Side-chain substitutions in a minibinder against thioredoxin

A tryptophan, with its broad indole ring, sits in a surface loop of the target, a thioredoxin from Bacillaceae. Nearby lie a histidine, an arginine, a nonpolar patch of proline and isoleucine, and loops bearing serine and threonine. A helical minibinder of 87 residues is modelled against this site. The structures and binding effects described here may be plausible, but all are computed and none is measured.

Target sequence: MAITKLSTSEEFKSVKENNNAFLLFKNSTTCPISAQAFEEFEKFSQDINQEVYYLNVQESRELSGEVADTFGVKHQSPQALVFNGDHVVWNDSHWRITYSSLSDAAKQYLK

Starting binder sequence: SAKEINERMMDRLMLLNDELEDKLGELEEDPGSQKIVNQQMDLLNKQEGIAREIQRRLGPGDARVRRLVKDHLEEVIEQKAIVKALQ

Backbone model:
């Protein structure tokens, strides 16, 4: 399925308004561990039946901080988060983000 | 177990990298701050130490983690050269 980059608060608000549940990946563009996790995220996206989203922390520091502050989830990168309504219902970070961990989270927390 | 120790060391490495990325953002807002530059070097030195210890502890069967740590250590070394030039 499609992978869509989010850069602004307005783009993020639109995704939240149009989706009951969705997955966001916070990517670091200077971190090899984040690059490997992003490869896993790309593979995962090909096997899921809904659009998934990412932001690049270095490009969108305000949005990245807003997500952490609004939902009360400590910022980490790489970090994957699943939203349902106004809540983060799952997150994981760093080297623990794999095709398998993303797939398990999607099965449990995405409709 | 050895696997659990390596996982905790990886977690600590990545938390230090999160702190470093925060300092990069702070430096963008305060260019030329020697305090922030020195904090970046301290974090990079800690990351290098942990990354090299993980490499020493990994066995041949840990190819994924070995590749991740190797790539991260190479990045740390490159970043140290950049930060050194700012000091």

The binder meets the target with helices 1 and 3. Each round makes one substitution in the template, the best design so far, and compares the variant with it.

Round 1. At first look, valine in place of Met10 is predicted to hurt binding severely. In the template, this helix 1 methionine rests against target Trp95, whereas the variant cannot be placed reliably on the target. Valine is short, branched near the backbone and less suited to a helix, so it may both miss the ring and unsettle the helix.

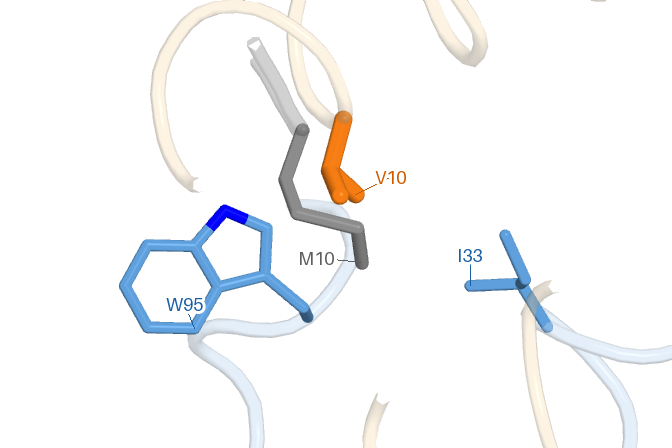
Valine (orange) in place of binder Met10 (gray), with target Ile33 and Trp95 in blue. Dashes in these pictures mark polar contacts in a single prediction; the text counts only contacts that most of the models share.

Round 2. The computed outcome of glutamine in place of Met14 is a greatly destabilized complex. The methionine, one turn further along helix 1, lies against target Ile33 and His94, and without it no dependable bound arrangement emerges. Glutamine is similar in size, which suggests that the cost comes from burying a polar amide where a nonpolar side chain fits.

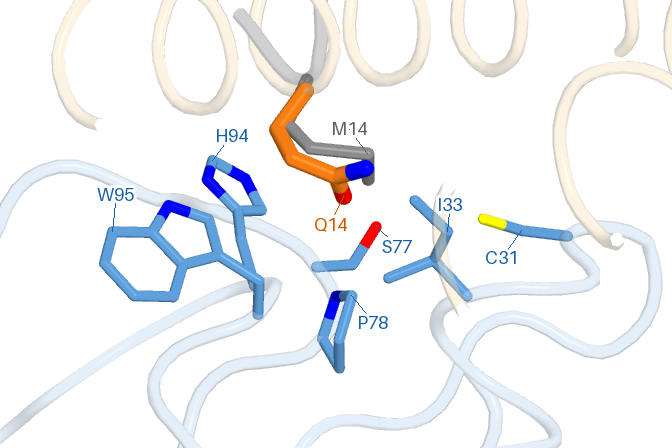
Glutamine in place of binder Met14, with target Ile33, His94 and Trp95.

Round 3. With aspartate in place of Asn17, predicted binding trails far behind that of the template. This helix 1 asparagine only grazes target Cys31, yet the variant has no trustworthy position on the target. So light a contact does not explain the loss, although a new negative charge near binder Asp18 and Glu21 could be unfavorable.

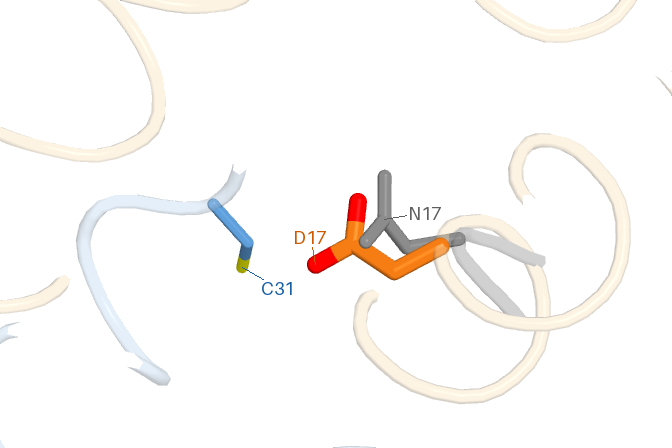
Aspartate in place of binder Asn17, with target Cys31.

Round 4. For lysine in place of Glu21, binding is expected to deteriorate sharply. From helix 1, the glutamate forms hydrogen bonds with target Ser28 and Ser77, while the lysine variant yields no reliable complex. Lysine reverses the charge and cannot accept hydrogen bonds, so it is probably a poor partner for these serines.

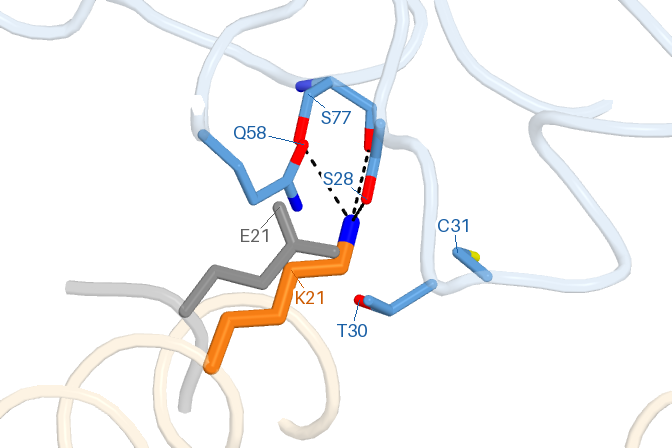
Lysine in place of binder Glu21, with target Ser28, Thr30 and Ser77.

Round 5. Lysine in place of Arg64 appears to hurt binding in the model. The helix 3 arginine hydrogen-bonds to the backbone of target Trp95, but lysine makes no lasting contact. Binder Glu21 also trades target Ser77 for Thr30 and Gln58, and binder Asp18 stops packing against target His94. Since the charge is conserved, the reach and shape of arginine's guanidinium group seem to matter.

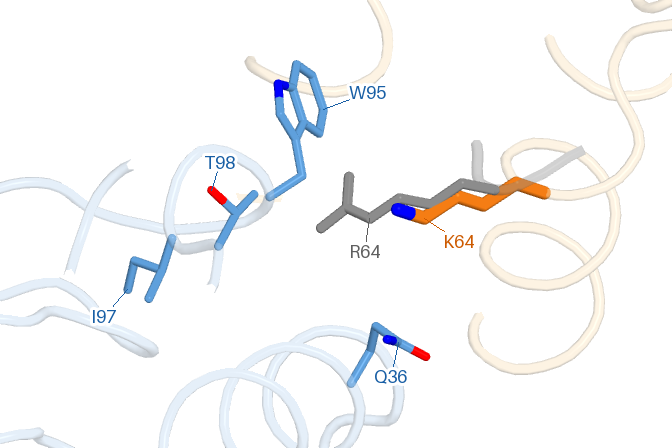
Lysine in place of binder Arg64, with target Gln36, Trp95 and Ile97.

Round 6. Serine in place of Asp18 strongly destabilizes the modelled complex. The helix 1 aspartate fits against target Gln76 and His94, hydrogen-bonding to His94 and the backbone of Ser77. Serine, apparently too short, merely brushes Gln76 and Ser77. Although binder Leu68 gains contact with target Trp95, binder Asp11 loses its hydrogen bond to that residue, and the salt bridge from binder Glu28 to target Arg61 breaks.

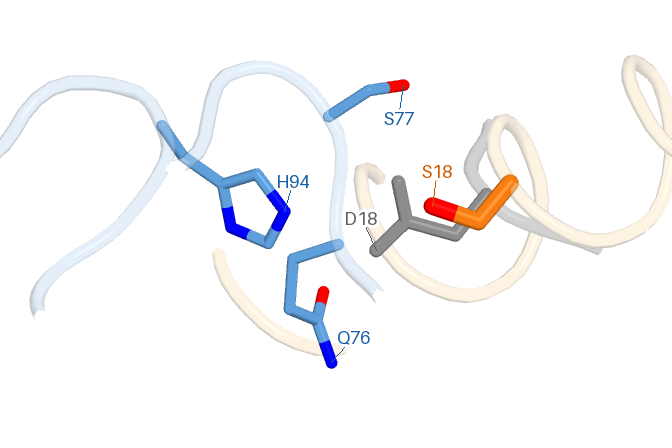
Serine in place of binder Asp18, with target Gln76, Ser77 and His94.

Round 7. With glutamine in place of Asp18, computed binding falls short of the template's. Glutamine keeps the contact with target Gln76 and the hydrogen bond to His94, but no longer packs against that histidine and bonds to the backbone of His75 instead of Ser77. Binder Asp71 gains a hydrogen bond to target Gln36. The partly preserved network may explain why glutamine costs less than serine.

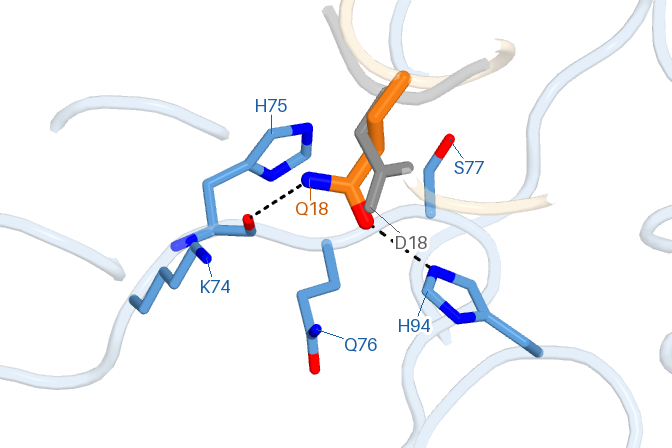
Glutamine in place of binder Asp18, with target His75, Gln76, Ser77 and His94.

Round 8. For tryptophan in place of Glu21, predicted binding deteriorates greatly. The template's glutamate bonds to target Ser28 and Ser77, but the variant finds no convincing way to sit on the target. A bulky indole probably crowds these polar loops while offering nothing to replace the carboxylate.

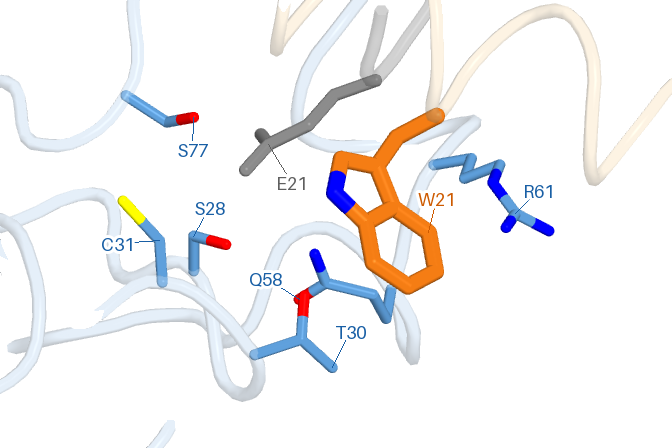
Tryptophan in place of binder Glu21, with target Ser28, Thr30, Gln58 and Ser77.

Round 9. Leucine in place of Val65 appears to help binding in the model. The helix 3 valine has no persistent contact with the target, whereas leucine reaches target Trp95. Its extra length plausibly covers more of the indole with nonpolar surface. This variant becomes the template.

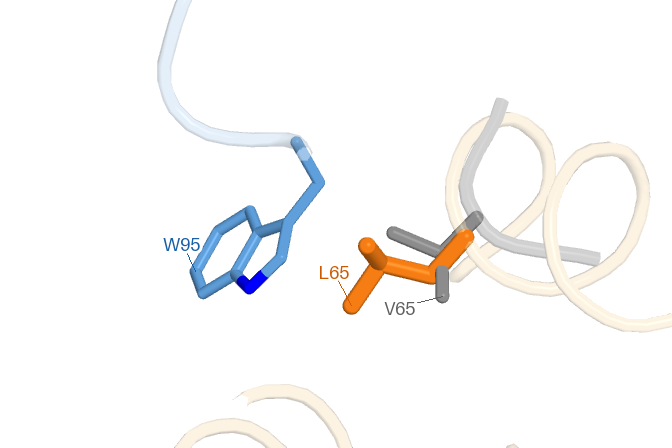
Leucine in place of binder Val65, with target Trp95.

Round 10. The computed outcome of glutamine in place of Glu7 is a less stable complex. Either side chain lies against target Trp95 from helix 1, but in the variant binder Leu65 loses its contact with the ring. The negative charge may help to keep this region in position, although the contacts do not show how.

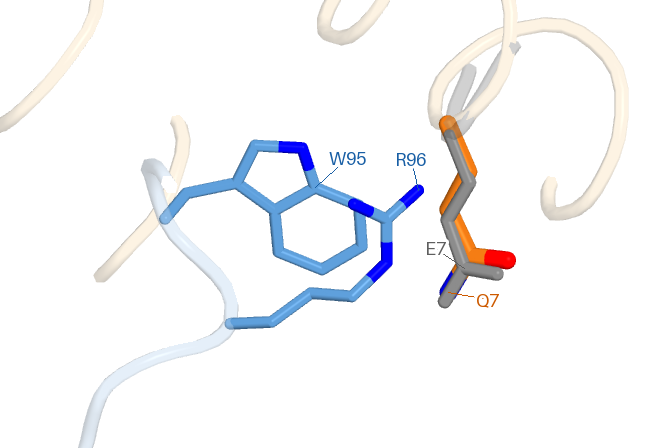
Glutamine in place of binder Glu7, with target Trp95 and Arg96.

Round 11. With phenylalanine in place of Met14, predicted binding surpasses that of the template. Phenylalanine keeps the contacts with target Ile33 and His94 and adds Trp95. Binder Asp11 and Leu68 also settle against target Trp95, and binder Leu15 against His94, while binder His72 leaves target Ile33. Taken with round 2, this suggests a nonpolar hollow that an aromatic ring fills more completely. Phe14 joins Leu65 in the template.

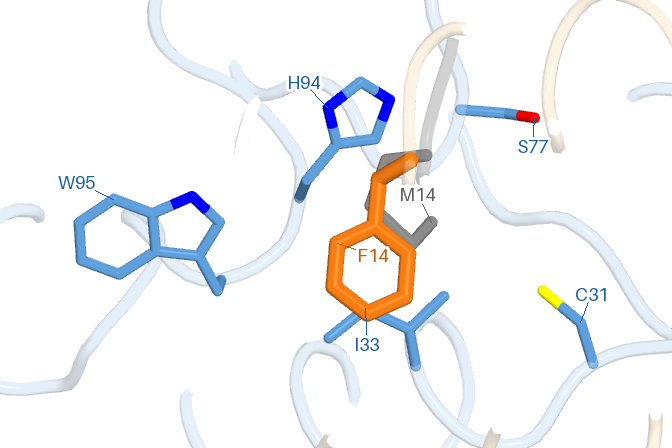
Phenylalanine in place of binder Met14, with target Ile33, His94 and Trp95.

Round 12. For tyrosine in place of Asp18, binding is expected to weaken drastically. No credible bound structure is obtained. The space that aspartate occupies among target Gln76, Ser77 and His94 is probably too confined for a phenol ring, which also lacks the charge.

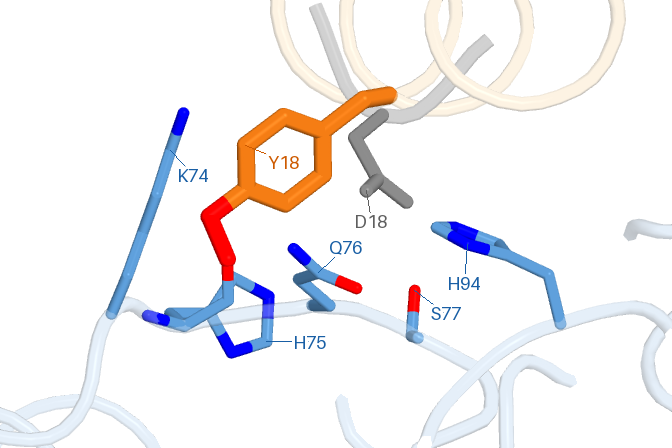
Tyrosine in place of binder Asp18, with target Gln76, Ser77 and His94.

Round 13. Isoleucine in place of Glu7 is predicted to hurt binding. Like glutamate, isoleucine touches target Trp95, but binder Leu15 loses contact with target His94. Neither a polar nor a nonpolar neutral residue matches glutamate here, perhaps because its charge is attracted at a distance to target Arg96.

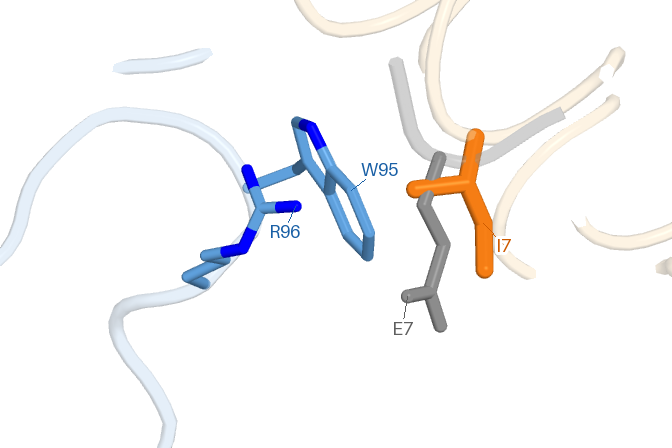
Isoleucine in place of binder Glu7, with target Trp95 and Arg96.

Round 14. Asparagine in place of Asp18 greatly destabilizes the modelled complex. Asparagine hydrogen-bonds to target Ser77 but gives up aspartate's contacts with Gln76 and His94. Binder Leu15 also parts from target His94, and binder Glu28 from target Arg61. Because the shape hardly changes, the result points to a need for the charged carboxylate, whose oxygens can both accept hydrogen bonds. The longer glutamine may be better able to compensate.

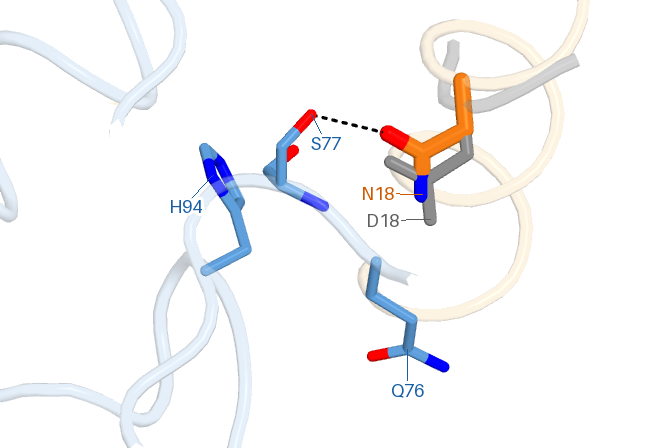
Asparagine in place of binder Asp18, with target Gln76, Ser77 and His94.

Round 15. With tyrosine in place of Asp11, computed binding falls far below the template's. This helix 1 aspartate rests against target Trp95, hydrogen-bonds to it and forms a salt bridge with target Arg96. Tyrosine retains only the packing. In addition, binder Glu7 leaves Trp95, and binder Leu15 and Asp18 no longer pack against target His94. Aromatic surface seems a poor exchange for these polar interactions.

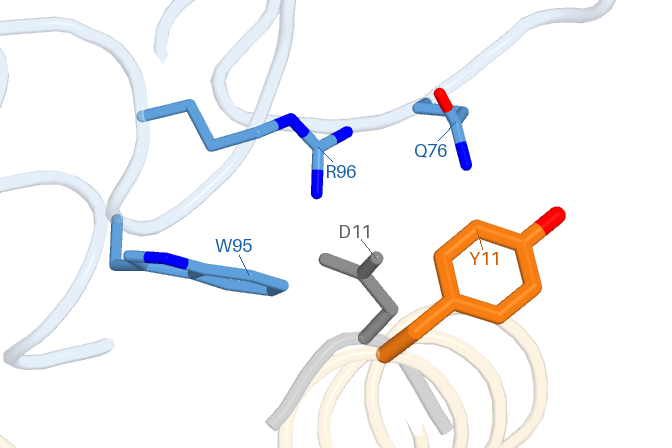
Tyrosine in place of binder Asp11, with target Gln76, Trp95 and Arg96.

Round 16. For tyrosine in place of Glu75, binding is expected to improve. The helix 3 glutamate touches only target Pro32, while tyrosine spreads across Thr30, Cys31 and Pro32. Aromatic rings often lie well against proline, a likely source of the gain. Binder Glu21 adds a hydrogen bond to target Thr30 and binder Asp71 makes contact with Pro32, although binder Leu15 leaves target His94. Tyr75 is carried forward.

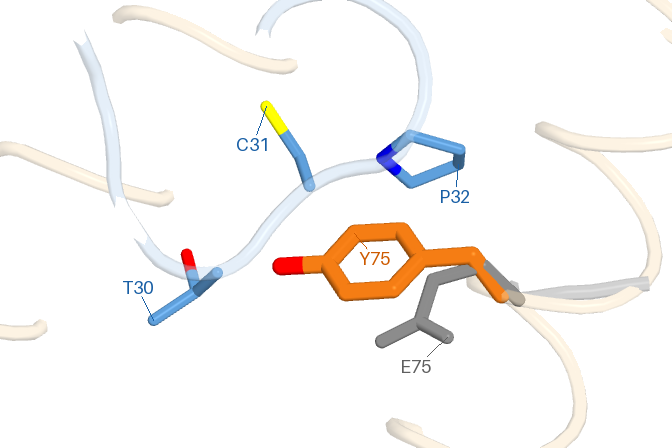
Tyrosine in place of binder Glu75, with target Thr30, Cys31 and Pro32.

Round 17. Isoleucine in place of Glu21 appears to hurt binding in the model. Hydrogen bonds to target Ser28, Thr30 and Ser77 give way to glancing contact with the serines, though binder Leu15 returns to target His94. The penalty is smaller than for lysine or tryptophan in an earlier template, possibly because isoleucine brings neither an opposite charge nor great bulk.

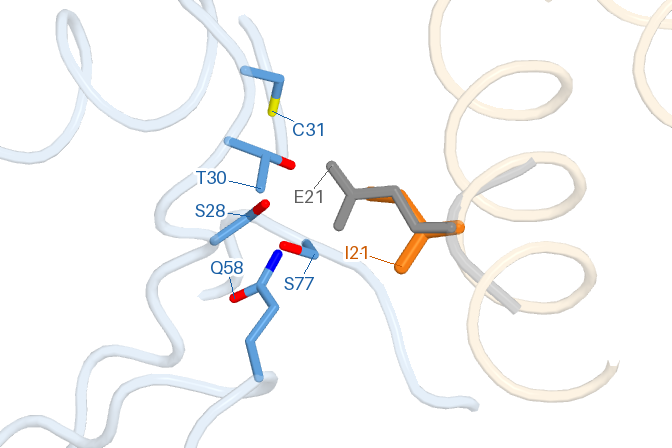
Isoleucine in place of binder Glu21, with target Ser28, Thr30 and Ser77.

The best design is the template from round 16, which carries Phe14, Leu65 and Tyr75. It is predicted to bind far better than the starting design, and its interface is modelled with confidence.

Final binder sequence: SAKEINERMMDRLFLLNDELEDKLGELEEDPGSQKIVNQQMDLLNKQEGIAREIQRRLGPGDARLRRLVKDHLEYVIEQKAIVKALQ

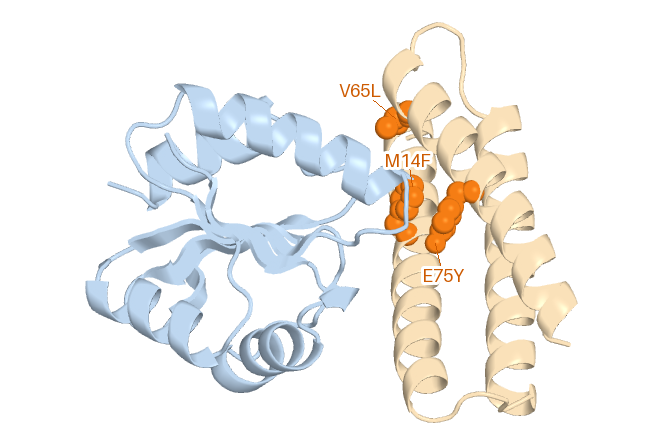
The whole final complex, with the target pale blue, the binder pale orange and the binder's Phe14, Leu65 and Tyr75 side chains as orange spheres.

The predictions favor a binder that surrounds target Trp95 and covers the patch at target Pro32 and Ile33. In the binder, this calls for a long nonpolar side chain at position 10, an aromatic ring at 14, leucine's reach at 65 and tyrosine at 75, with Leu68 packing alongside.

They also favor closely matched polar groups. Binder Asp11 pairs with target Trp95 and Arg96, binder Asp18 with target His94 and the Ser77 backbone, and binder Glu21 with target Ser28, Thr30 and Ser77. Among the residues tried, glutamate is preferred at binder position 7, asparagine at 17 and arginine at 64.

The changes they disfavor are a short branched residue at 10, a polar amide at 14, a negative charge at 17, and loss of the carboxylate at 7, 11, 18 or 21. Even conservative exchanges, such as asparagine at 18 or lysine at 64, carry a predicted cost. Added bulk is favored where it extends packing and disfavored where it displaces a hydrogen-bonded carboxylate.